Interviewer: A phenylalanine sits in a loop beside the strands of this site. The target is a putative auto-transporter adhesin head GIN domain-containing protein from Capnocytophaga sp. oral taxon 338: MPVDQNFNKLTMSGSGDVDSSKELVLNDLTCHMSGSGDLDLSLRAKSLNISMEGSGDIELKGNVDILKADIVGSGDLEAKKLKANKATLSVSGSGDMDVFVSQELSATISGSGDVTISGNPQKRDTKIRGSGDVKFL

The starting minibinder is: DDDGKIKIKIEVEDGKLKLPIEQKNPKAKKLKVTLTLPTPVPVEIKPDVKTLKVKVEKLEDGSYKLKIEIEN

Here is the predicted structure of the unmutated complex.
Amino acid sequence: MPVDQNFNKLTMSGSGDVDSSKELVLNDLTCHMSGSGDLDLSLRAKSLNISMEGSGDIELKGNVDILKADIVGSGDLEAKKLKANKATLSVSGSGDMDVFVSQELSATISGSGDVTISGNPQKRDTKIRGSGDVKFL
Amino acid sequence: DDDGKIKIKIEVEDGKLKLPIEQKNPKAKKLKVTLTLPTPVPVEIKPDVKTLKVKVEKLEDGSYKLKIEIEN
């Protein structure tokens, strides 16, 4: 099935919000977010790459093959409703992640943030430096 | 509703990118959003804000940047 690729990069800064009202069908999407605004996306894609700095929050829903998420600061990622096959997660600071991963997880925490993983991935690689934790449900 | 909060919705309908923008009772707030479009698509922006700047920039690889800046 062809994937409708309207855009492949989203950059937001400041304190406003961006959301999708319906499920976006994309091939690859890279999101860069800074500041304190919120991002709420519903999407189906092959790959999703999230980079967040600051204290804003991100909520994700839908399906992706590969999720890469890097949070620096105090913002949170809520992605329990995003079905990801493989995920690479990095938290620096105090922000938290809540992610569904079905196959492979690589997670790195530097600082006090927590990562909660659902989906029972069979391949798990975790590294923790600091007081944060990775929890599998 | 949050006072002064700027919200951009991203909608895709029939291959058209629709970007409704909402802001009520604006205060000194900023939102800058850049979308990179690998191929040209129809774009509809429906602003409900007082100050909006929109720029389109063609990149060397044939893709487009759509830059949306909202400032009170």

How do they meet?

Designer: Binder strands 1 and 3 pair with target strands through backbone hydrogen bonds, while hydrophobic side chains gather around that phenylalanine, F7. All structures and outcomes here are predictions, with no measured affinities behind them. Each round is compared with the parent, the best design so far.

Interviewer: What happens with E13R and L35V?

Designer: E13 has no stable contact; L35 rests on target F7 and L10. The result is a large predicted loss, with no reliable pose. Valine may be too short, though the charge reversal could also matter.

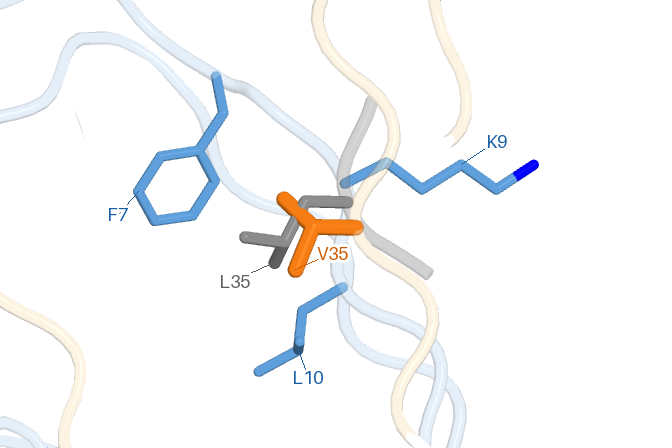
L35V near target F7, K9 and L10, with the old side chain gray, the new orange and target residues blue. Here and below, any dashes link polar atoms that lie close in one sampled model; some don't hold up in repeat predictions, and the text doesn't count them.

Interviewer: And L35D with P38L?

Designer: L35 has those same partners, and P38 lies against target F7 and N8. Again the predicted loss is large and the pose uncertain. Burying a charge against hydrophobic residues is probably costly.

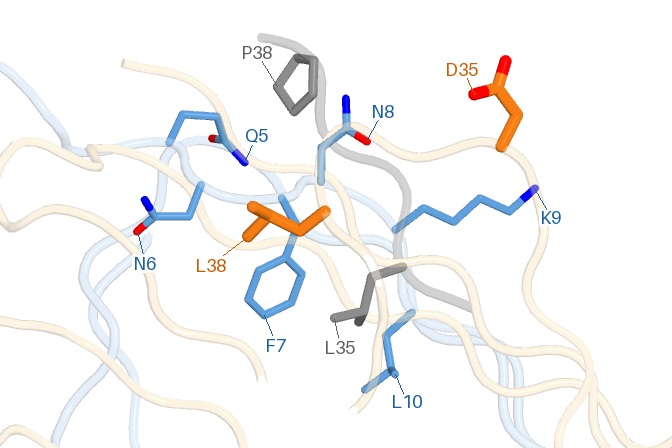
L35D and P38L overlaid on the parent's pose, near target F7, N8 and L10.

Interviewer: What about L31F and P47S?

Designer: L31 touches target G16; P47 makes no lasting contact. A predicted gain makes this the parent. F31 spreads across target M12, S13, G14, G16, D17 and V18, plausibly because the glycines leave room for a ring.

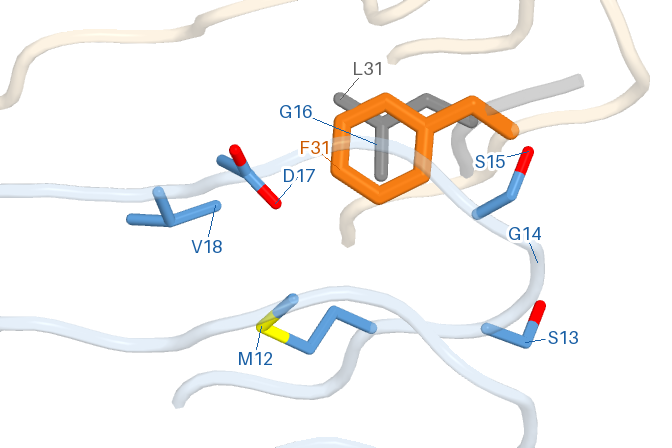
L31F beside the target stretch from M12 to V18.

Interviewer: K9S and T34I?

Designer: K9 grazes target D19, and T34 pairs its backbone with target T11. Both mutations are kept after a predicted gain. S9 hydrogen-bonds to D19 and I34 preserves the pairing, but either could be responsible.

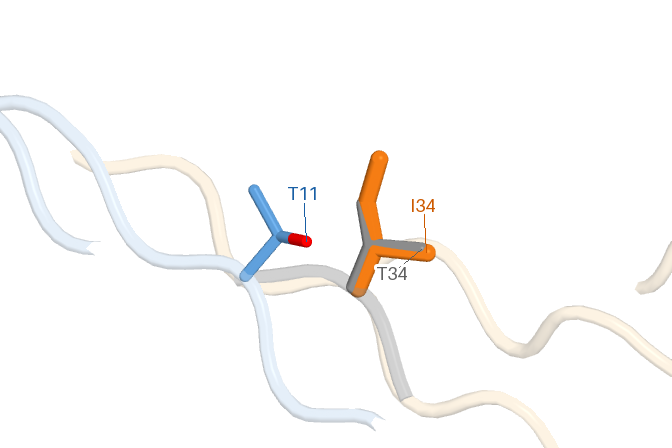
T34I opposite target T11.

Interviewer: How do I8R and I10W fare?

Designer: I8 pairs with target D17 and D19; I10 pairs with target D19 and S21 and contacts target F7, V18 and L24. They bring a large predicted loss. No convincing pose emerges, perhaps because charge and bulk disrupt a snug strand pairing.

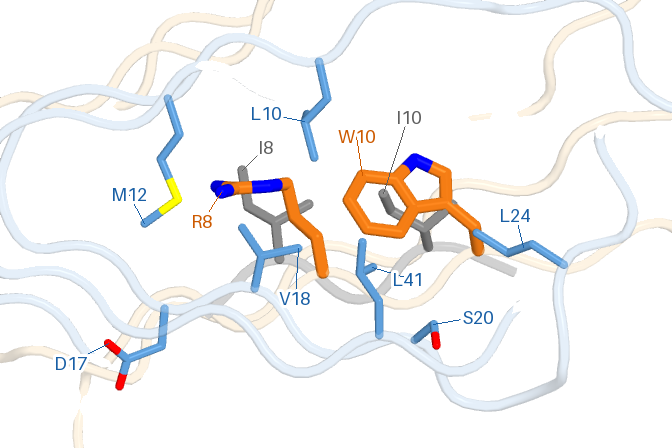
I8R and I10W near target M12, V18 and L24.

Interviewer: I34F with T36D?

Designer: I34 pairs with target T11, while T36 pairs with target N8 and K9 and leans on the latter. The predicted loss is large, leaving no dependable pose. Both mutations remove beta-branched residues, which may destabilize strand 3.

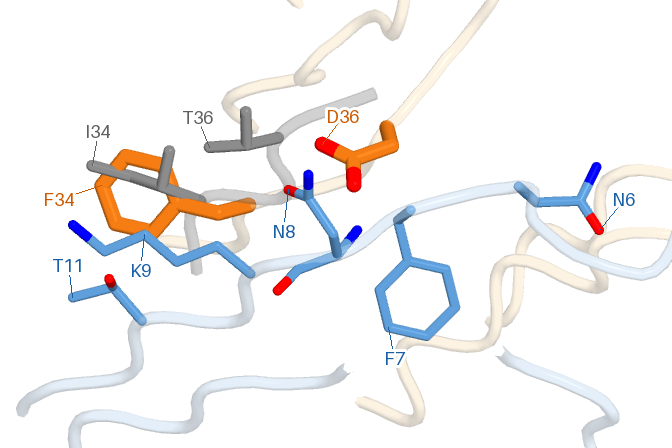
I34F and T36D overlaid on the parent's pose, near target N8, K9 and T11.

Interviewer: Suppose we combine I6N, S9N, G15Y and L17F?

Designer: On the target, I6 pairs with D17, S9 bonds to D19, G15 brushes N6 and L17 meets F7. That gives a large predicted loss without a clear pose. Aromatics might crowd the target loop, but no single cause stands out.

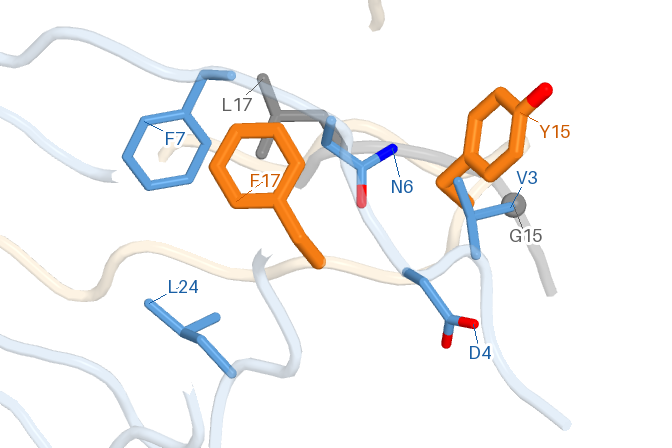
G15Y and L17F overlaid on the parent's pose, near target N6, F7 and L24.

Interviewer: D2P and V12I?

Designer: D2 has no regular partner, and V12 touches target N6. This predicted gain becomes the parent. I12 reaches target N6, F7 and L24, so its extra carbon may fill a gap. E11 also picks up a hydrogen bond to target S21.

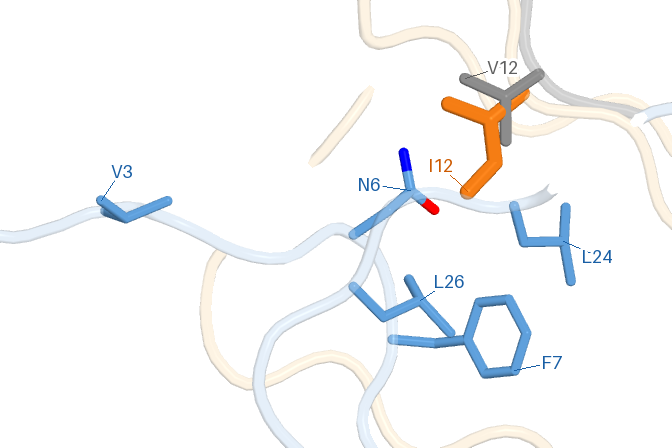
V12I near target N6, F7 and L24.

Interviewer: What do K16V and T39G do?

Designer: K16 skims target N6, and T39 skims target Q5. The prediction is essentially unchanged, so the parent stays. V16 remains marginal and G39 loses contact, suggesting neither position contributes much.

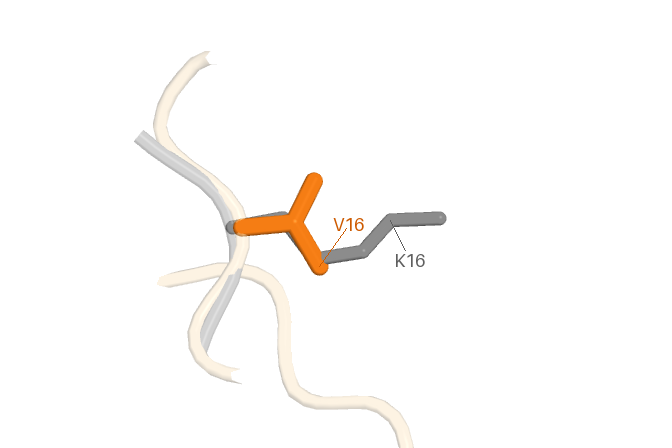
K16V, with no target residue close enough to draw.

Interviewer: E11F with L37S?

Designer: E11 hydrogen-bonds to target S21, and L37 sits against target F7. It is a predicted loss. F11 lies on target K22 without that bond. S37 still touches F7, but binder I10 and I12 no longer do, suggesting a loosened hydrophobic cluster.

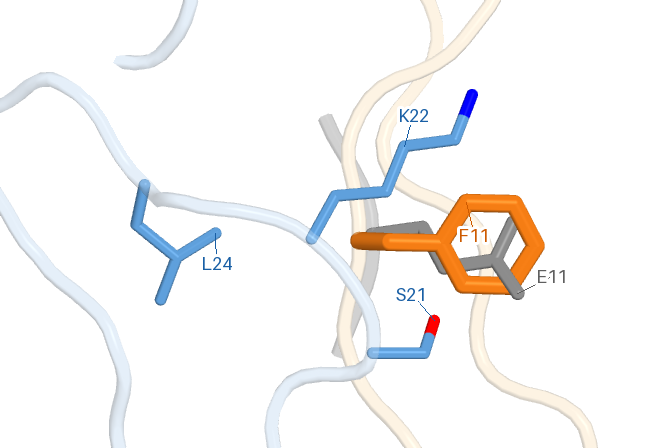
E11F near target S21, K22 and L24.

Interviewer: K16I and E71D?

Designer: K16 only grazes target N6; E71 has no stable contact. The predicted result is a tie, and neither is kept. The replacements are similarly uninvolved, which probably explains it.

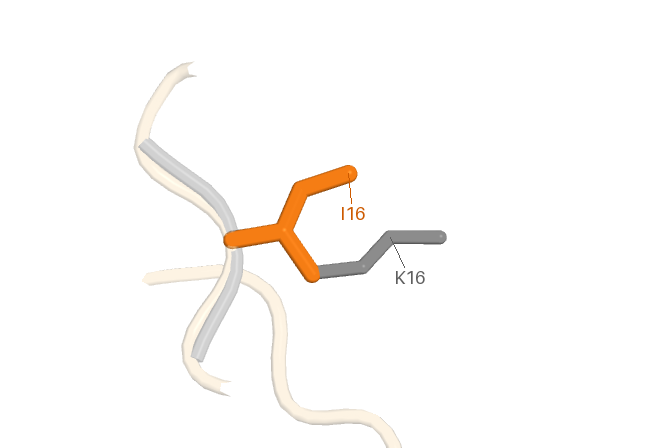
K16I, with no target residue in drawing range.

Interviewer: And K16V alongside P20L, E60D and K65Q?

Designer: Only K16 touches the target, faintly at N6. All four carry forward on a predicted gain. Their own contacts stay the same and don't explain it, although E11 now forms a salt bridge with target K22.

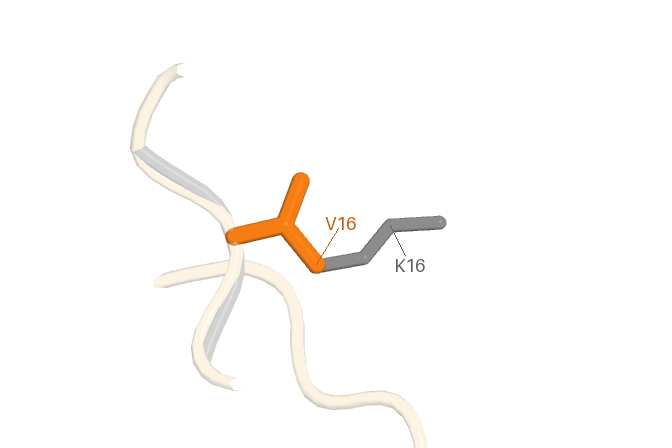
K16V, shown without any nearby target residue.

Interviewer: What of I6V and I8L?

Designer: Both isoleucines pair with target D17, and I8 also with target D19. There is no predicted change to speak of, so the parent stands. The pairing survives and L8 touches target V18; backbone bonds apparently tolerate these similar side chains.

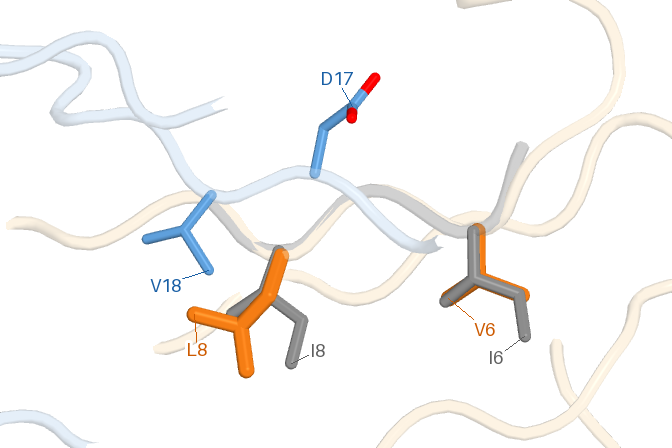
I6V and I8L beside target D17 and V18.

Interviewer: I12Y and L17M?

Designer: I12 contacts target N6, F7 and L24, and L17 adjoins F7. A predicted loss follows. M17 touches target N6 and F7, but Y12 trades F7 and L24 for target D4, probably being too bulky for isoleucine's niche.

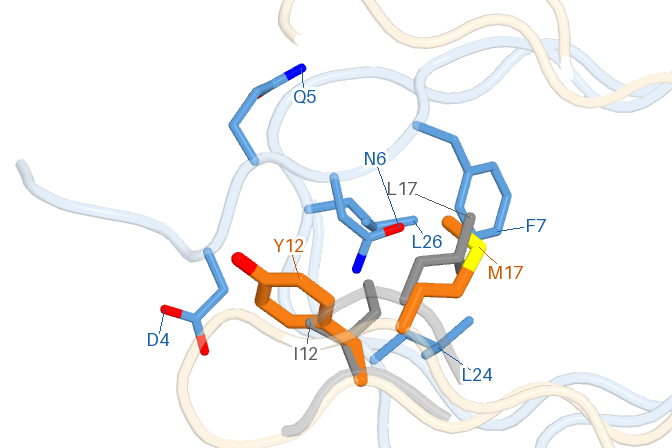
I12Y and L17M near target D4, N6, F7 and L24.

Interviewer: How about K5Y and L35I?

Designer: K5 lightly brushes target S15, G16, D17 and S36; L35 rests on target F7 and L10. The pair earns a predicted gain and becomes the parent. Y5 has no persistent contact and I35 keeps only F7, so contacts don't explain it. Both residues suit strands, which may help.

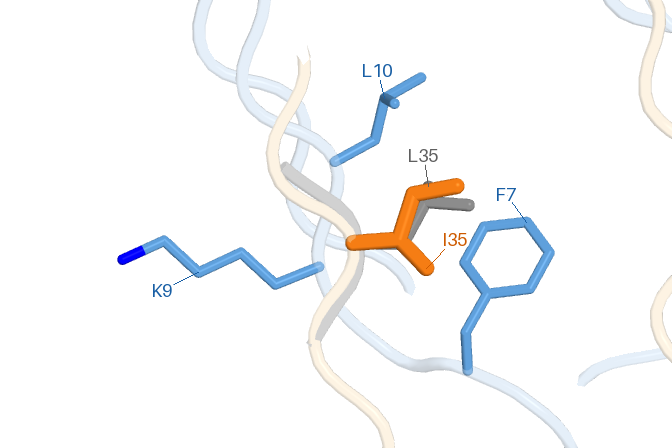
L35I near target F7, K9 and L10.

Interviewer: S9K, P26A, A28G and V56Y?

Designer: S9 bonds to target D19, A28 grazes target S15, and the others lack steady partners. The prediction holds level, and the parent remains. K9 lies against D19, so serine's hydrogen bond looks dispensable here.

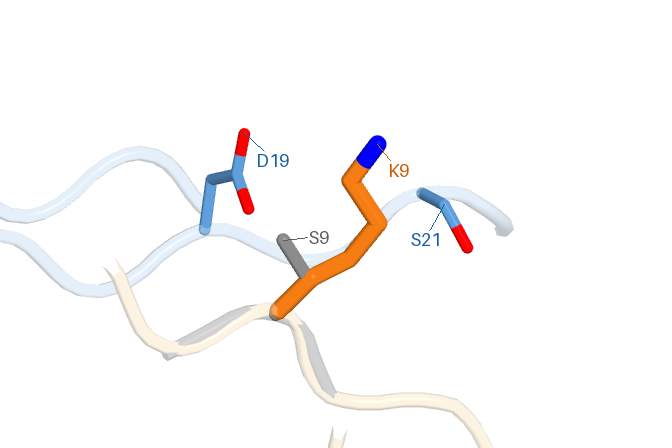
S9K near target D19 and S21.

Interviewer: I8V with E11D?

Designer: I8 pairs with target D17 and D19, while E11 bonds to target S21 and forms the salt bridge with target K22. The outcome is a predicted loss. V8 keeps its pairing and D11 its hydrogen bond, but the salt bridge disappears, probably because aspartate is shorter. Binder V33 also loses target M12.

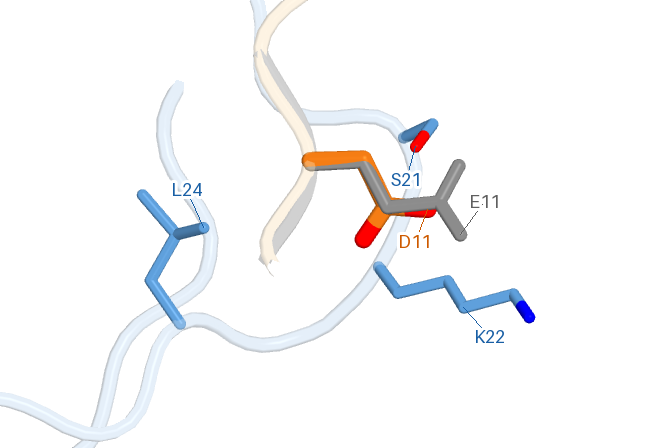
E11D near target S21, K22 and L24.

Interviewer: Which design comes out best?

Designer: The parent that took K5Y and L35I, a large predicted gain over the start, with a confidently modelled interface: DPDGYIKISIEIEDGVLKLLIEQKNPKAKKFKVIITLPTPVPVEIKSDVKTLKVKVEKLDDGSYQLKIEIEN

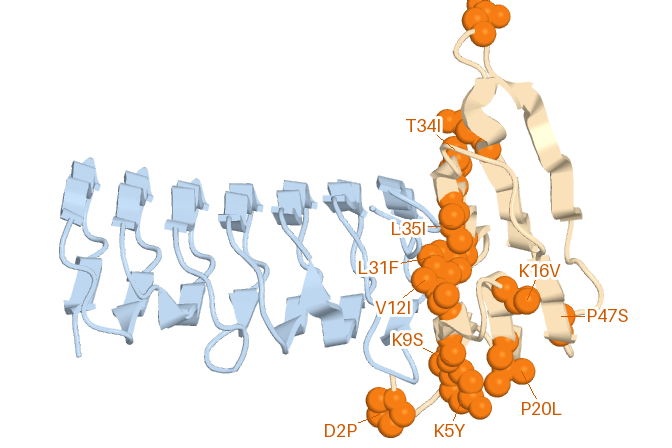
The final complex, target pale blue and binder pale orange, with side chains that differ from the start as orange spheres.

Interviewer: What does this target want from a binder?

Designer: The predictions favor two paired strands: binder positions 6, 8 and 10 along target D17, D19 and S21, and positions 32, 34 and 36 along target S13, T11, K9 and N8. Around target F7, they favor aliphatic side chains, namely binder I10, I12, L17, I35 and L37, together with P38. A ring at binder position 31 suits target M12 and G16, and glutamate at position 11 reaches target S21 and K22.

Since mutations came in groups, individual credit is tentative. Still, the predictions argue against aromatics at binder positions 10 and 12, new charges at 8, 35 and 36, and shorter side chains at 11, 35 and 37.